# Reshaping a Minibinder for a Deinococcus Restriction Endonuclease

## The starting design and how it sits

The target is a restriction endonuclease from Deinococcus, possibly one domain of it. The binder is an 85-residue helical minibinder.

Target sequence: MQLNDQLVTEYKSESQRARIMTEYWVGSHIACPRCQGTLTPLSNNARGADFSCANCTQRFQLKSYRGKSKSKLIGAEYRTTLKTHLSEDAPDLLVLRFQRDLTVNEVIHYRKDDICEHHILPRKPLGPNARRAGWQGCMLDLSSIPGTMIFPLIH

Starting design: SIEELIKKIEEKLKKLDPNDEYVKTANALIKEVLKSMEEGPEAQLTASERVEKHAKKAKKEGYIDVGWDLVVLADEIELKAAEAN

Here is the predicted structure of the unmutated complex.
Amino acid sequence: MQLNDQLVTEYKSESQRARIMTEYWVGSHIACPRCQGTLTPLSNNARGADFSCANCTQRFQLKSYRGKSKSKLIGAEYRTTLKTHLSEDAPDLLVLRFQRDLTVNEVIHYRKDDICEHHILPRKPLGPNARRAGWQGCMLDLSSIPGTMIFPLIH
Amino acid sequence: SIEELIKKIEEKLKKLDPNDEYVKTANALIKEVLKSMEEGPEAQLTASERVEKHAKKAKKEGYIDVGWDLVVLADEIELKAAEAN
């Protein structure tokens, strides 16, 4: 099963191309892992989520990466990520891994209840001369989540 | 821009002893940064962390001026990698 790069012929940014291809692929191939309903794309203004289920309303954040399997993922701004995770409408996480030939190797579902604050690791804030001085990113360290709480959605 | 900052750092490194180990490592890291721009955010974050580690040695090694630019470069790359997600 492969990503469709015909969707992104007019885009130059590798990250933007990957986002468009992976979001389309998930919406087309993945049923809601909680209830088997349809995953509906959310606008870019949705807080911390890329999809919601049309049936059960559960929200999902998609993260994707290329290459070998890993359990430490690049996060967004730390305080916003943590606030979203602690909110009543916190999203579950979908992690899609693909290859340079656009093969989708795996999609993993992590339930929000199995992600703890200690999985969201703050990075050092950017220095005073950076474009976004003081901005603080995070890493999602999923390596300690038990295998019984990891749900592969393909194969 | 990251390109302008790389140029600035390269110009400063040209004025330094090319056989000095600090300078040699800095030049190698700049090449890694450039390669990471084509590889993606994971490579970019790895390069950023290595640049930051080397920049922290700058004061001790006597390279404070280029060291400050390396700190800024590491931060700009980290932000770029995070913006891709």

All structures here are computed, and every reported effect rests on how a structure prediction model rates the interface, not on a measurement. Whether any of these designs really binds is unknown.

The target's site is rich in positive charge: K70, R123, K124, R131 and R132, with greasy patches at I74, L126, M139 and W135. The binder meets it mainly with helices 3 and 4. In helix 3, E42, E49 and E52 form salt bridges with K70, R123 and K124, while L45 rests against I74, R123 and M139. In helix 4, E76, E78 and E83 pair with arginines, L79 covers L126 and W135, and the D75 side chain hydrogen-bonds to the backbone of G127. At the end of helix 2, the backbone of E39 hydrogen-bonds to R66.

## E42D + A82G

What happens when helix 3 gets a shorter acid and helix 4 loses a methyl group near its end?

Prediction: the modelled interface improves, and this variant becomes the working design. D42 keeps the salt bridge with target K70, though E42's broader contact with that lysine goes. G82 only grazes W135, where A82 rested against it. Binder E83 now also pairs with R132, which may help, but the two substitutions can't be separated.

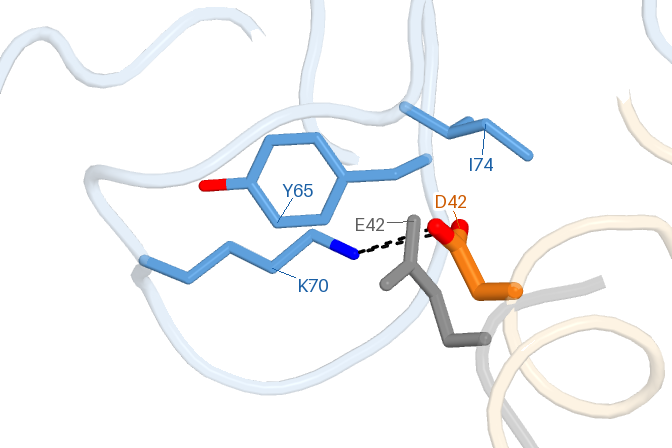
E42D beside target residues Y65, K70 and I74, with the old side chain in gray, the new one in orange and the target in blue. Here and below, any dashes link polar atoms that lie close in one sampled model; the text goes by what most predictions agree on, which may be fewer bonds.

## M37F + P41Q

Does an aromatic ring at the end of helix 2, along with a polar side chain at the start of helix 3, suit the site?

Prediction: this variant is less likely to bind, by the model, so the working design stays. F37 only brushes target E14, and Q41 still touches S15 as P41 did. Binder L45 loses its contact with R123, a possible reason for the loss.

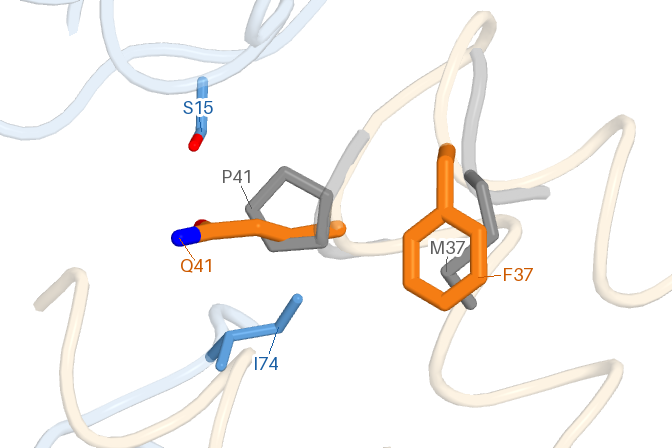
M37F and P41Q, with target residues S15 and I74.

## P41Q + E78I

What if P41Q is combined with a greasy side chain in place of the helix 4 acid E78?

Prediction: a large loss, and the working design is kept. I78 still touches L126, but it can't form E78's salt bridge with R123. E49's salt bridge to the same arginine disappears too, as does L45's contact with it. Losing negative charge beside R123 probably hurts, though P41Q may share the blame.

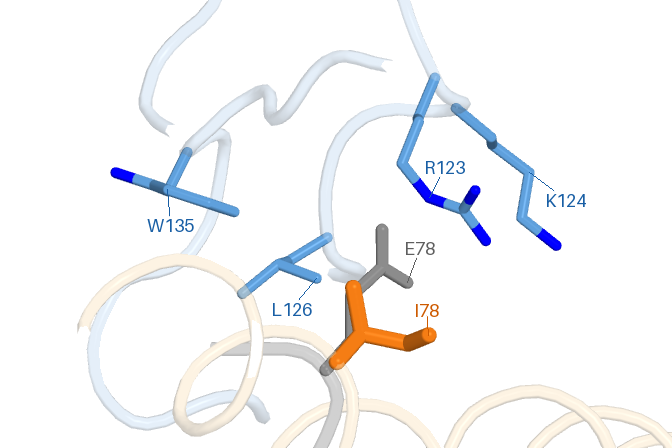
E78I, with target residues R123, K124, L126 and W135.

## W68K + E78I

How does E78I fare when a lysine replaces the helix 4 tryptophan W68?

Prediction: hardly any change, so the working design is not replaced. Neither W68 nor K68 has a steady contact with the target. The salt bridges from positions 78 and 49 to R123 are again missing, and P41 no longer touches S15. The contacts alone don't explain why the result holds level; W68K may be offsetting a cost.

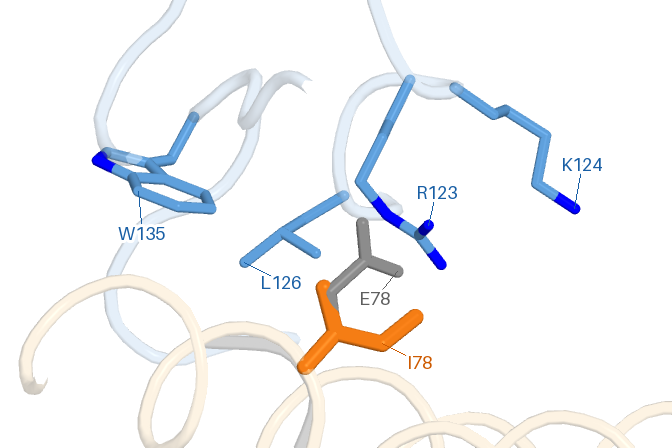
E78I in the variant that also carries W68K, with target residues R123, K124, L126 and W135.

## M37F + E78I

And E78I together with the phenylalanine at position 37?

Prediction: the pair is expected to hurt, and the working design remains. F37 merely brushes E14. I78 keeps L126 but not R123, and E49 and L45 lose their hold on R123 as well. The missing charge pairing is a likely cause, with M37F's share unknown.

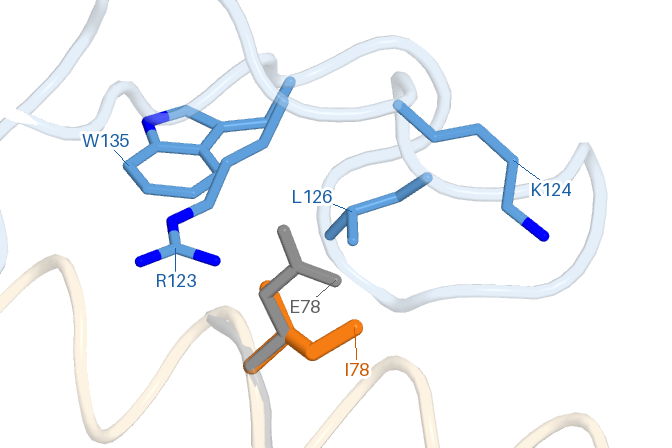
E78I in the variant that also carries M37F, with target residues R123, K124, L126 and W135.

## K14S + W68K

Can two substitutions, one in helix 1 and one in helix 4, matter if neither residue steadily touches the target?

Prediction: yes, this variant is predicted to stabilize the complex, and it becomes the working design. No listed contact changes at either position, so the contacts don't explain the gain. An effect on the binder itself is possible, but that is a guess.

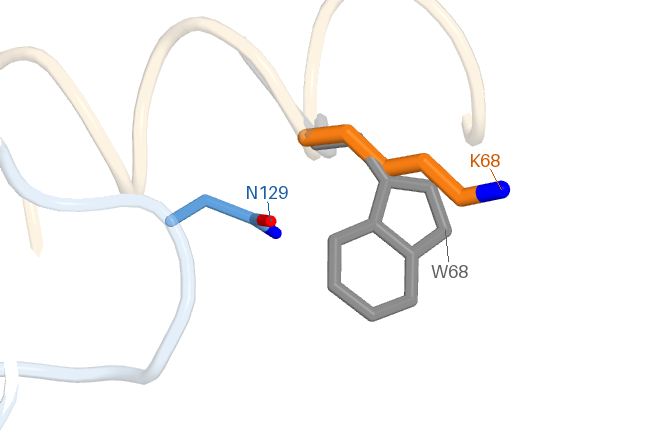
W68K, with target residue N129.

## P41Q + I77V

What do a glutamine at the start of helix 3 and a slightly smaller greasy residue in helix 4 do?

Prediction: the modelled interface deteriorates, and the working design stands. Q41 makes only light contact with S15 and I74, much as P41 did. I77 and V77 both lack steady target contact. Binder N85 stops resting against I74, which may contribute.

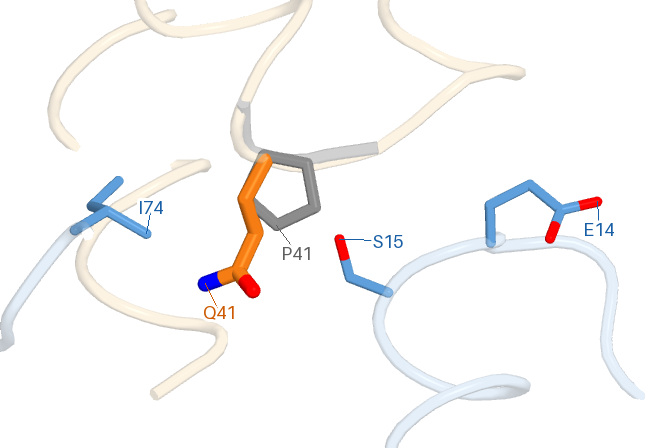
P41Q, with target residues E14, S15 and I74.

## M37F + P41Q, on the new working design

Does this pair behave differently now that S14 and K68 are in place?

Prediction: a heavy loss this time, so nothing is carried forward. F37 has no steady contact, and Q41 grazes the same residues as P41. The damage appears elsewhere: E39 loses its salt bridge with R66, and L45 loses R123 and M139. N85 gains a contact with G75, which evidently doesn't compensate.

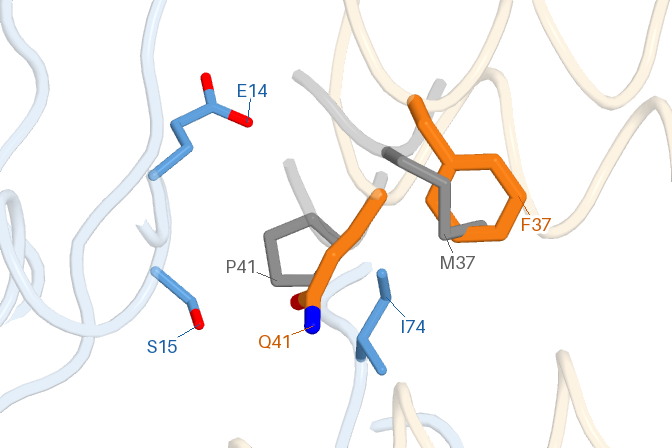
M37F and P41Q on the later working design, with target residues E14, S15 and I74.

## D75Y + E78R

Could helix 4 trade two acids for a tyrosine and an arginine?

Prediction: this variant is far less likely to bind, by the model, and the working design is retained. The model finds no trustworthy placement, so no new contacts can be read. The old ones included D75's hydrogen bond to the G127 backbone and E78's salt bridge with R123. An arginine near R123 would probably repel it.

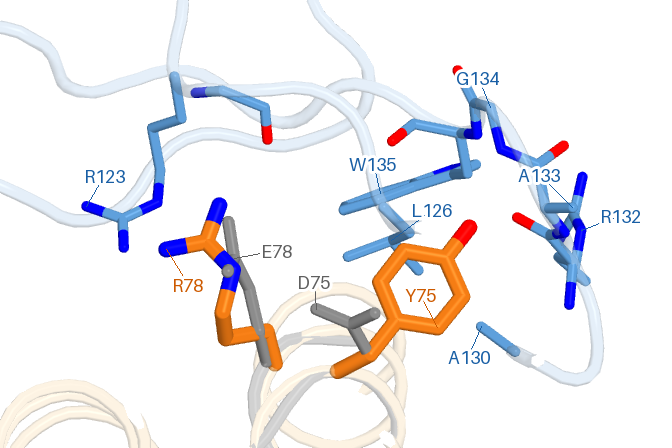
D75Y and E78R laid onto the earlier design's pose, with target residues R123, K124, L126, A130, R132, A133, G134 and W135.

## E52P + L79F

What if helix 3 takes a proline and helix 4 swaps leucine for phenylalanine?

Prediction: roughly level, and the working design stays. P52 loses the salt bridge with K124, and E39 loses its salt bridges with R66 and R100. F79 still covers R132 and W135, though not L126. Its large nonpolar ring may make up for some of the lost charge pairing.

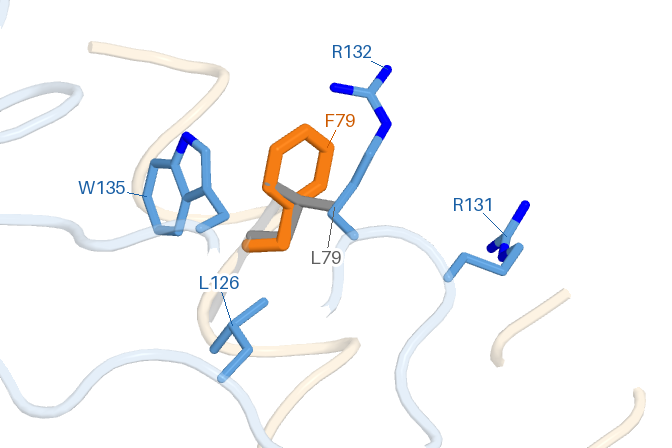
L79F, with target residues L126, R131, R132 and W135.

## L45W + E76I

Does a bulkier ring in helix 3, with a greasy residue replacing an acid in helix 4, fit?

Prediction: the complex is strongly destabilized, so the working design holds. No reliable pose emerges. L45 had rested against I74, R123 and M139, while E76 had both a salt bridge with R131 and a side-chain hydrogen bond to its backbone. Isoleucine can offer neither, a likely part of the loss.

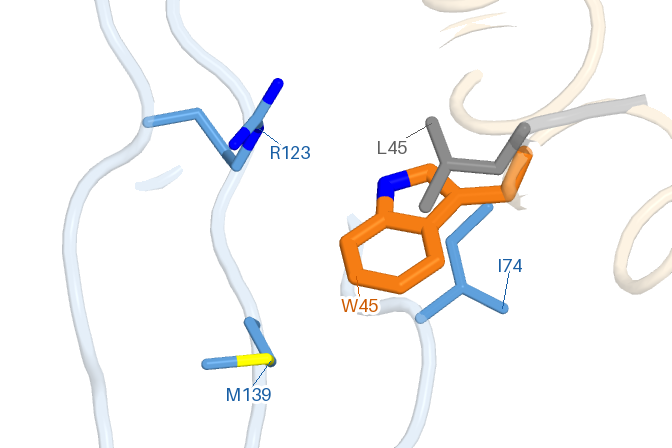
L45W, with target residues I74, R123 and M139.

## E39M + K56I

What follows from removing one negative and one positive charge, at the end of helix 2 and in helix 3?

Prediction: a loss, leaving the working design in place. M39 only skims E14 and R66, whereas E39 had salt bridges with R66 and R100 and a backbone hydrogen bond to R66. K56I removes a like charge near K124, which might have helped. Losing E39's charge probably outweighs that.

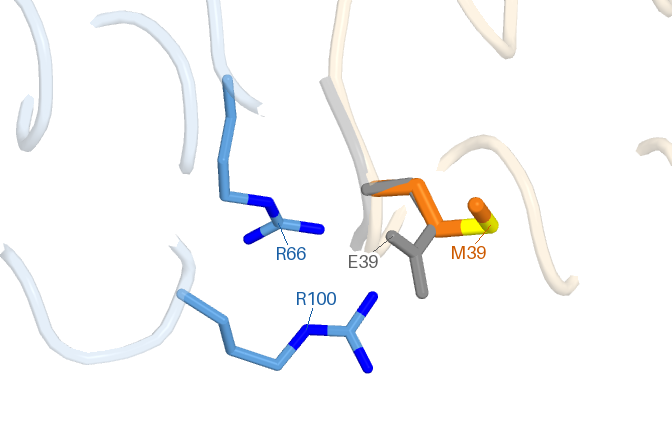
E39M, with target residues R66 and R100.

## L79D + N85L

Can position 79 carry a charge while the binder's last residue turns greasy?

Prediction: the modelled interface deteriorates badly, and the working design is unchanged. The model no longer settles on a dependable pose. L79 had covered L126, R132 and W135, and N85 had touched I74. A charged side chain probably suits the greasy L126 and W135 poorly.

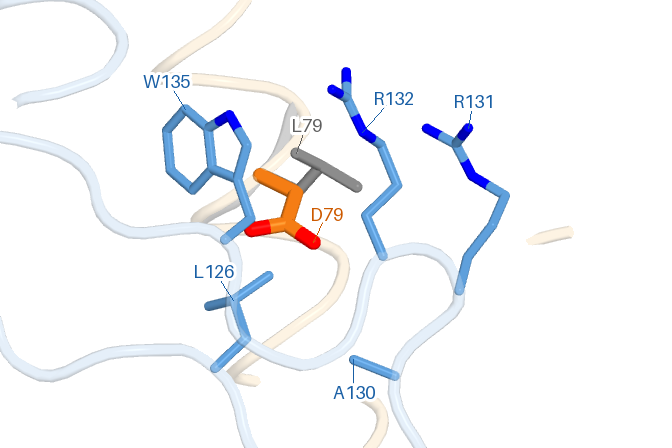
L79D laid onto the earlier design's pose, with target residues L126, A130, R131, R132 and W135.

## E38R + L45F

How about a reversed charge in helix 2 and a phenylalanine in helix 3?

Prediction: this is expected to hurt, so the working design stays. F45 keeps L45's contacts with I74, R123 and M139, and R38 grazes E14 just as E38 did. The contacts therefore don't explain the loss.

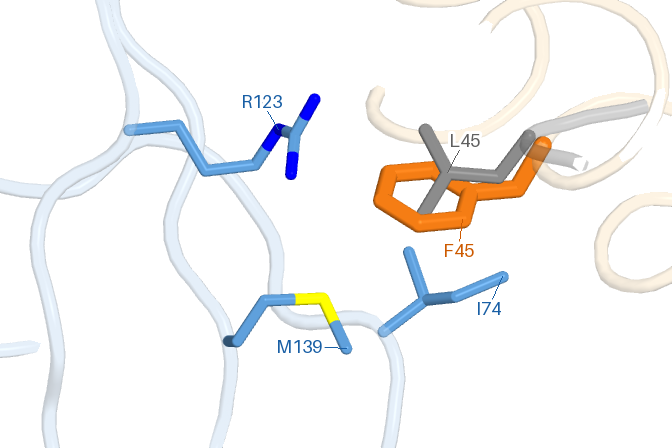
L45F, with target residues I74, R123 and M139.

## G40H + E49Q

What if the loop glycine gains a ring and the helix 3 acid E49 becomes neutral?

Prediction: a severe loss despite new contacts, and the working design is kept. H40 touches Y65 and F98 and hydrogen-bonds to the backbone of S64. But E39's backbone hydrogen bond to R66 is lost, and neutral Q49 can't form E49's salt bridge with R123. Either change could be responsible.

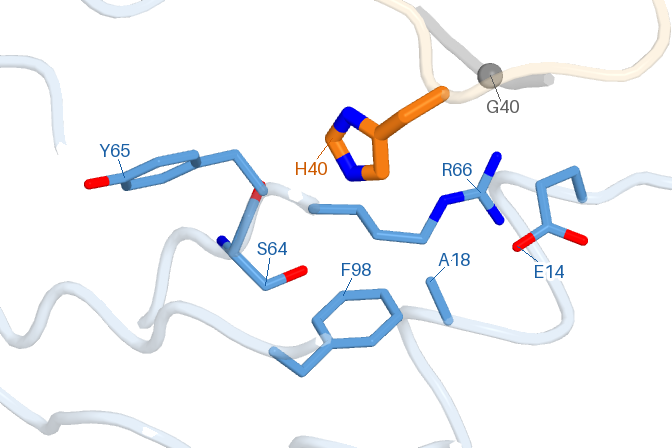
G40H, with target residues E14, A18, S64, Y65, R66 and F98.

## D42E + G82A

What happens when both positions return to their starting residues?

Prediction: the variant is less likely to bind, by the model, and the working design remains. E42 touches K70 without the salt bridge D42 had. A82 regains W135, but L79 loses L126. This agrees with the earlier result for the same pair, and still doesn't separate them.

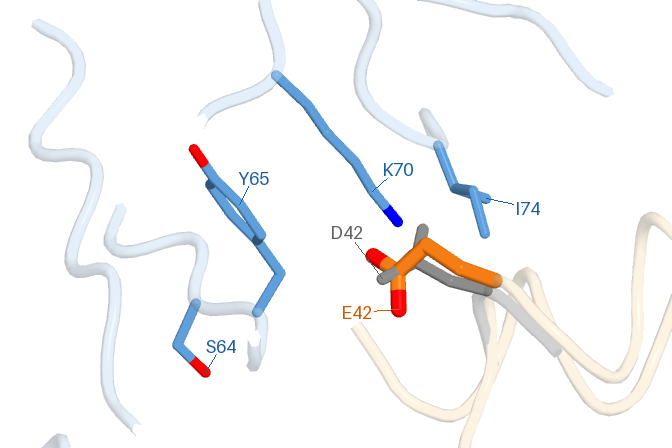
D42E, with target residues S64, Y65, K70 and I74.

## D42E + N85D

Does an acid at the binder's last position work alongside D42E?

Prediction: a steep loss, so the working design stands. D85 gains a salt bridge with K63 but gives up N85's contact with I74. E42 touches Y65 and K70, again without a salt bridge. One new charge pair is evidently not enough here.

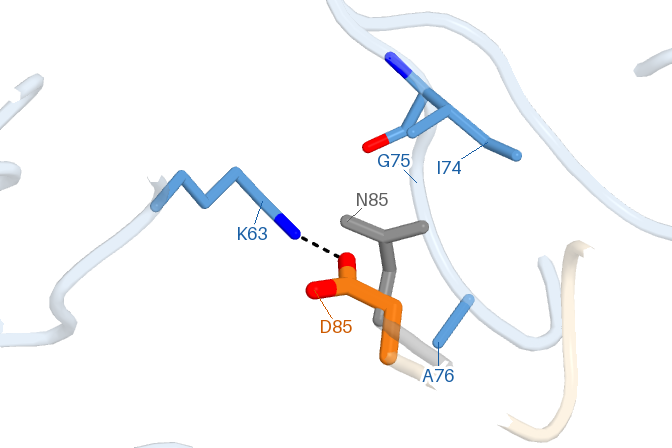
N85D, with target residues K63, I74, G75 and A76.

## G40K + N85S

What about a long, charged side chain in the loop and a smaller polar one at the end?

Prediction: the complex is greatly destabilized, and the working design is retained. K40 reaches A18 and F98, S85 shifts from I74 to G75, and P41 picks up I74. E39's backbone hydrogen bond to R66 disappears, as it does with G40H. Crowding from a larger residue at 40 may be the cause.

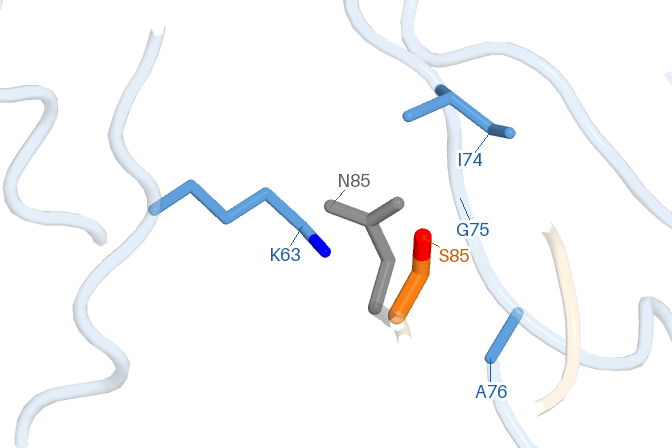
N85S, with target residues K63, I74, G75 and A76.

## E38H + E78S

Finally, can a small polar residue stand in for E78, with a histidine in helix 2?

Prediction: a very large loss, and the working design stays. S78 only grazes R123, L126 and W135, without E78's salt bridge. H38 lightly touches E14 and R66, and N85 gains G75. Losing the charge opposite R123 is again a plausible reason.

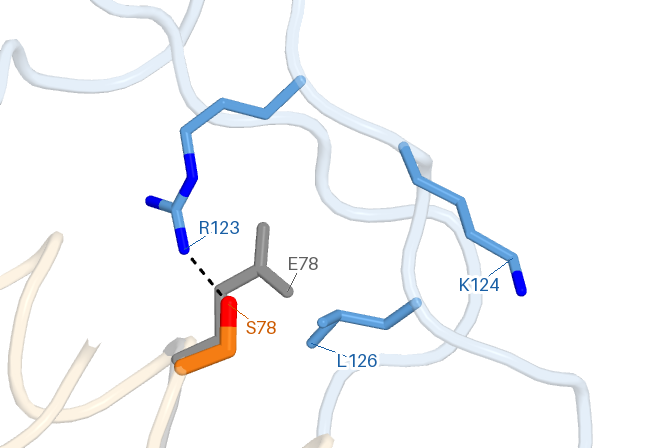
E78S, with target residues R123, K124 and L126.

## The best design

The best design overall is the last working design, which differs from the start by K14S, E42D, W68K and A82G. It is predicted to be far better than the starting design.

Final design: SIEELIKKIEEKLSKLDPNDEYVKTANALIKEVLKSMEEGPDAQLTASERVEKHAKKAKKEGYIDVGKDLVVLADEIELKAGEAN

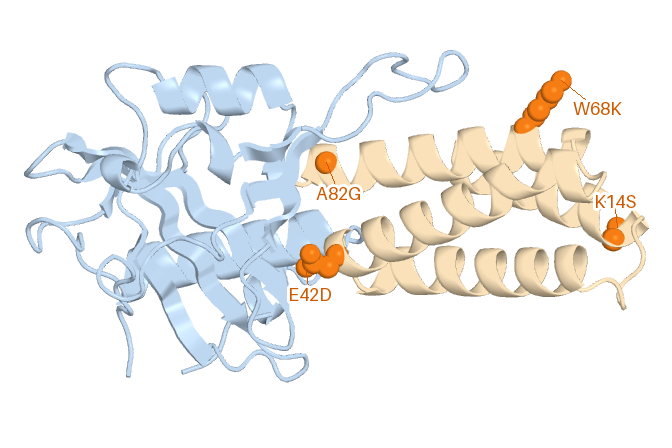
The whole final complex, with the target in pale blue, the binder in pale orange and the side chains that differ from the start as orange spheres.

## What this target wants from a binder

The predictions favor negative charge facing the target's lysines and arginines. At 78, glutamate is preferred: isoleucine, arginine and serine never beat it. Keeping E39, E49, D75 and E76 also looks wise, though each was replaced only once and alongside another substitution. E52 may be more dispensable, since E52P with L79F came out level. At 42, aspartate is favored over glutamate, but the evidence is tied to changes at 82 or 85.

Between the charges, the site wants nonpolar side chains. Leucine suits 45, where phenylalanine and tryptophan both came with losses. Position 79 seems to accept leucine or phenylalanine, but probably not aspartate.

The predictions advise against side chains at G40, and against changing P41 to glutamine or N85 to leucine, aspartate or serine. All of these were tested only in pairs, so the blame is shared. New contacts are no guarantee either: G40H and N85D both gained some in variants that lost badly. Nor is the interface everything, since K14S + W68K brought a predicted gain without touching the target.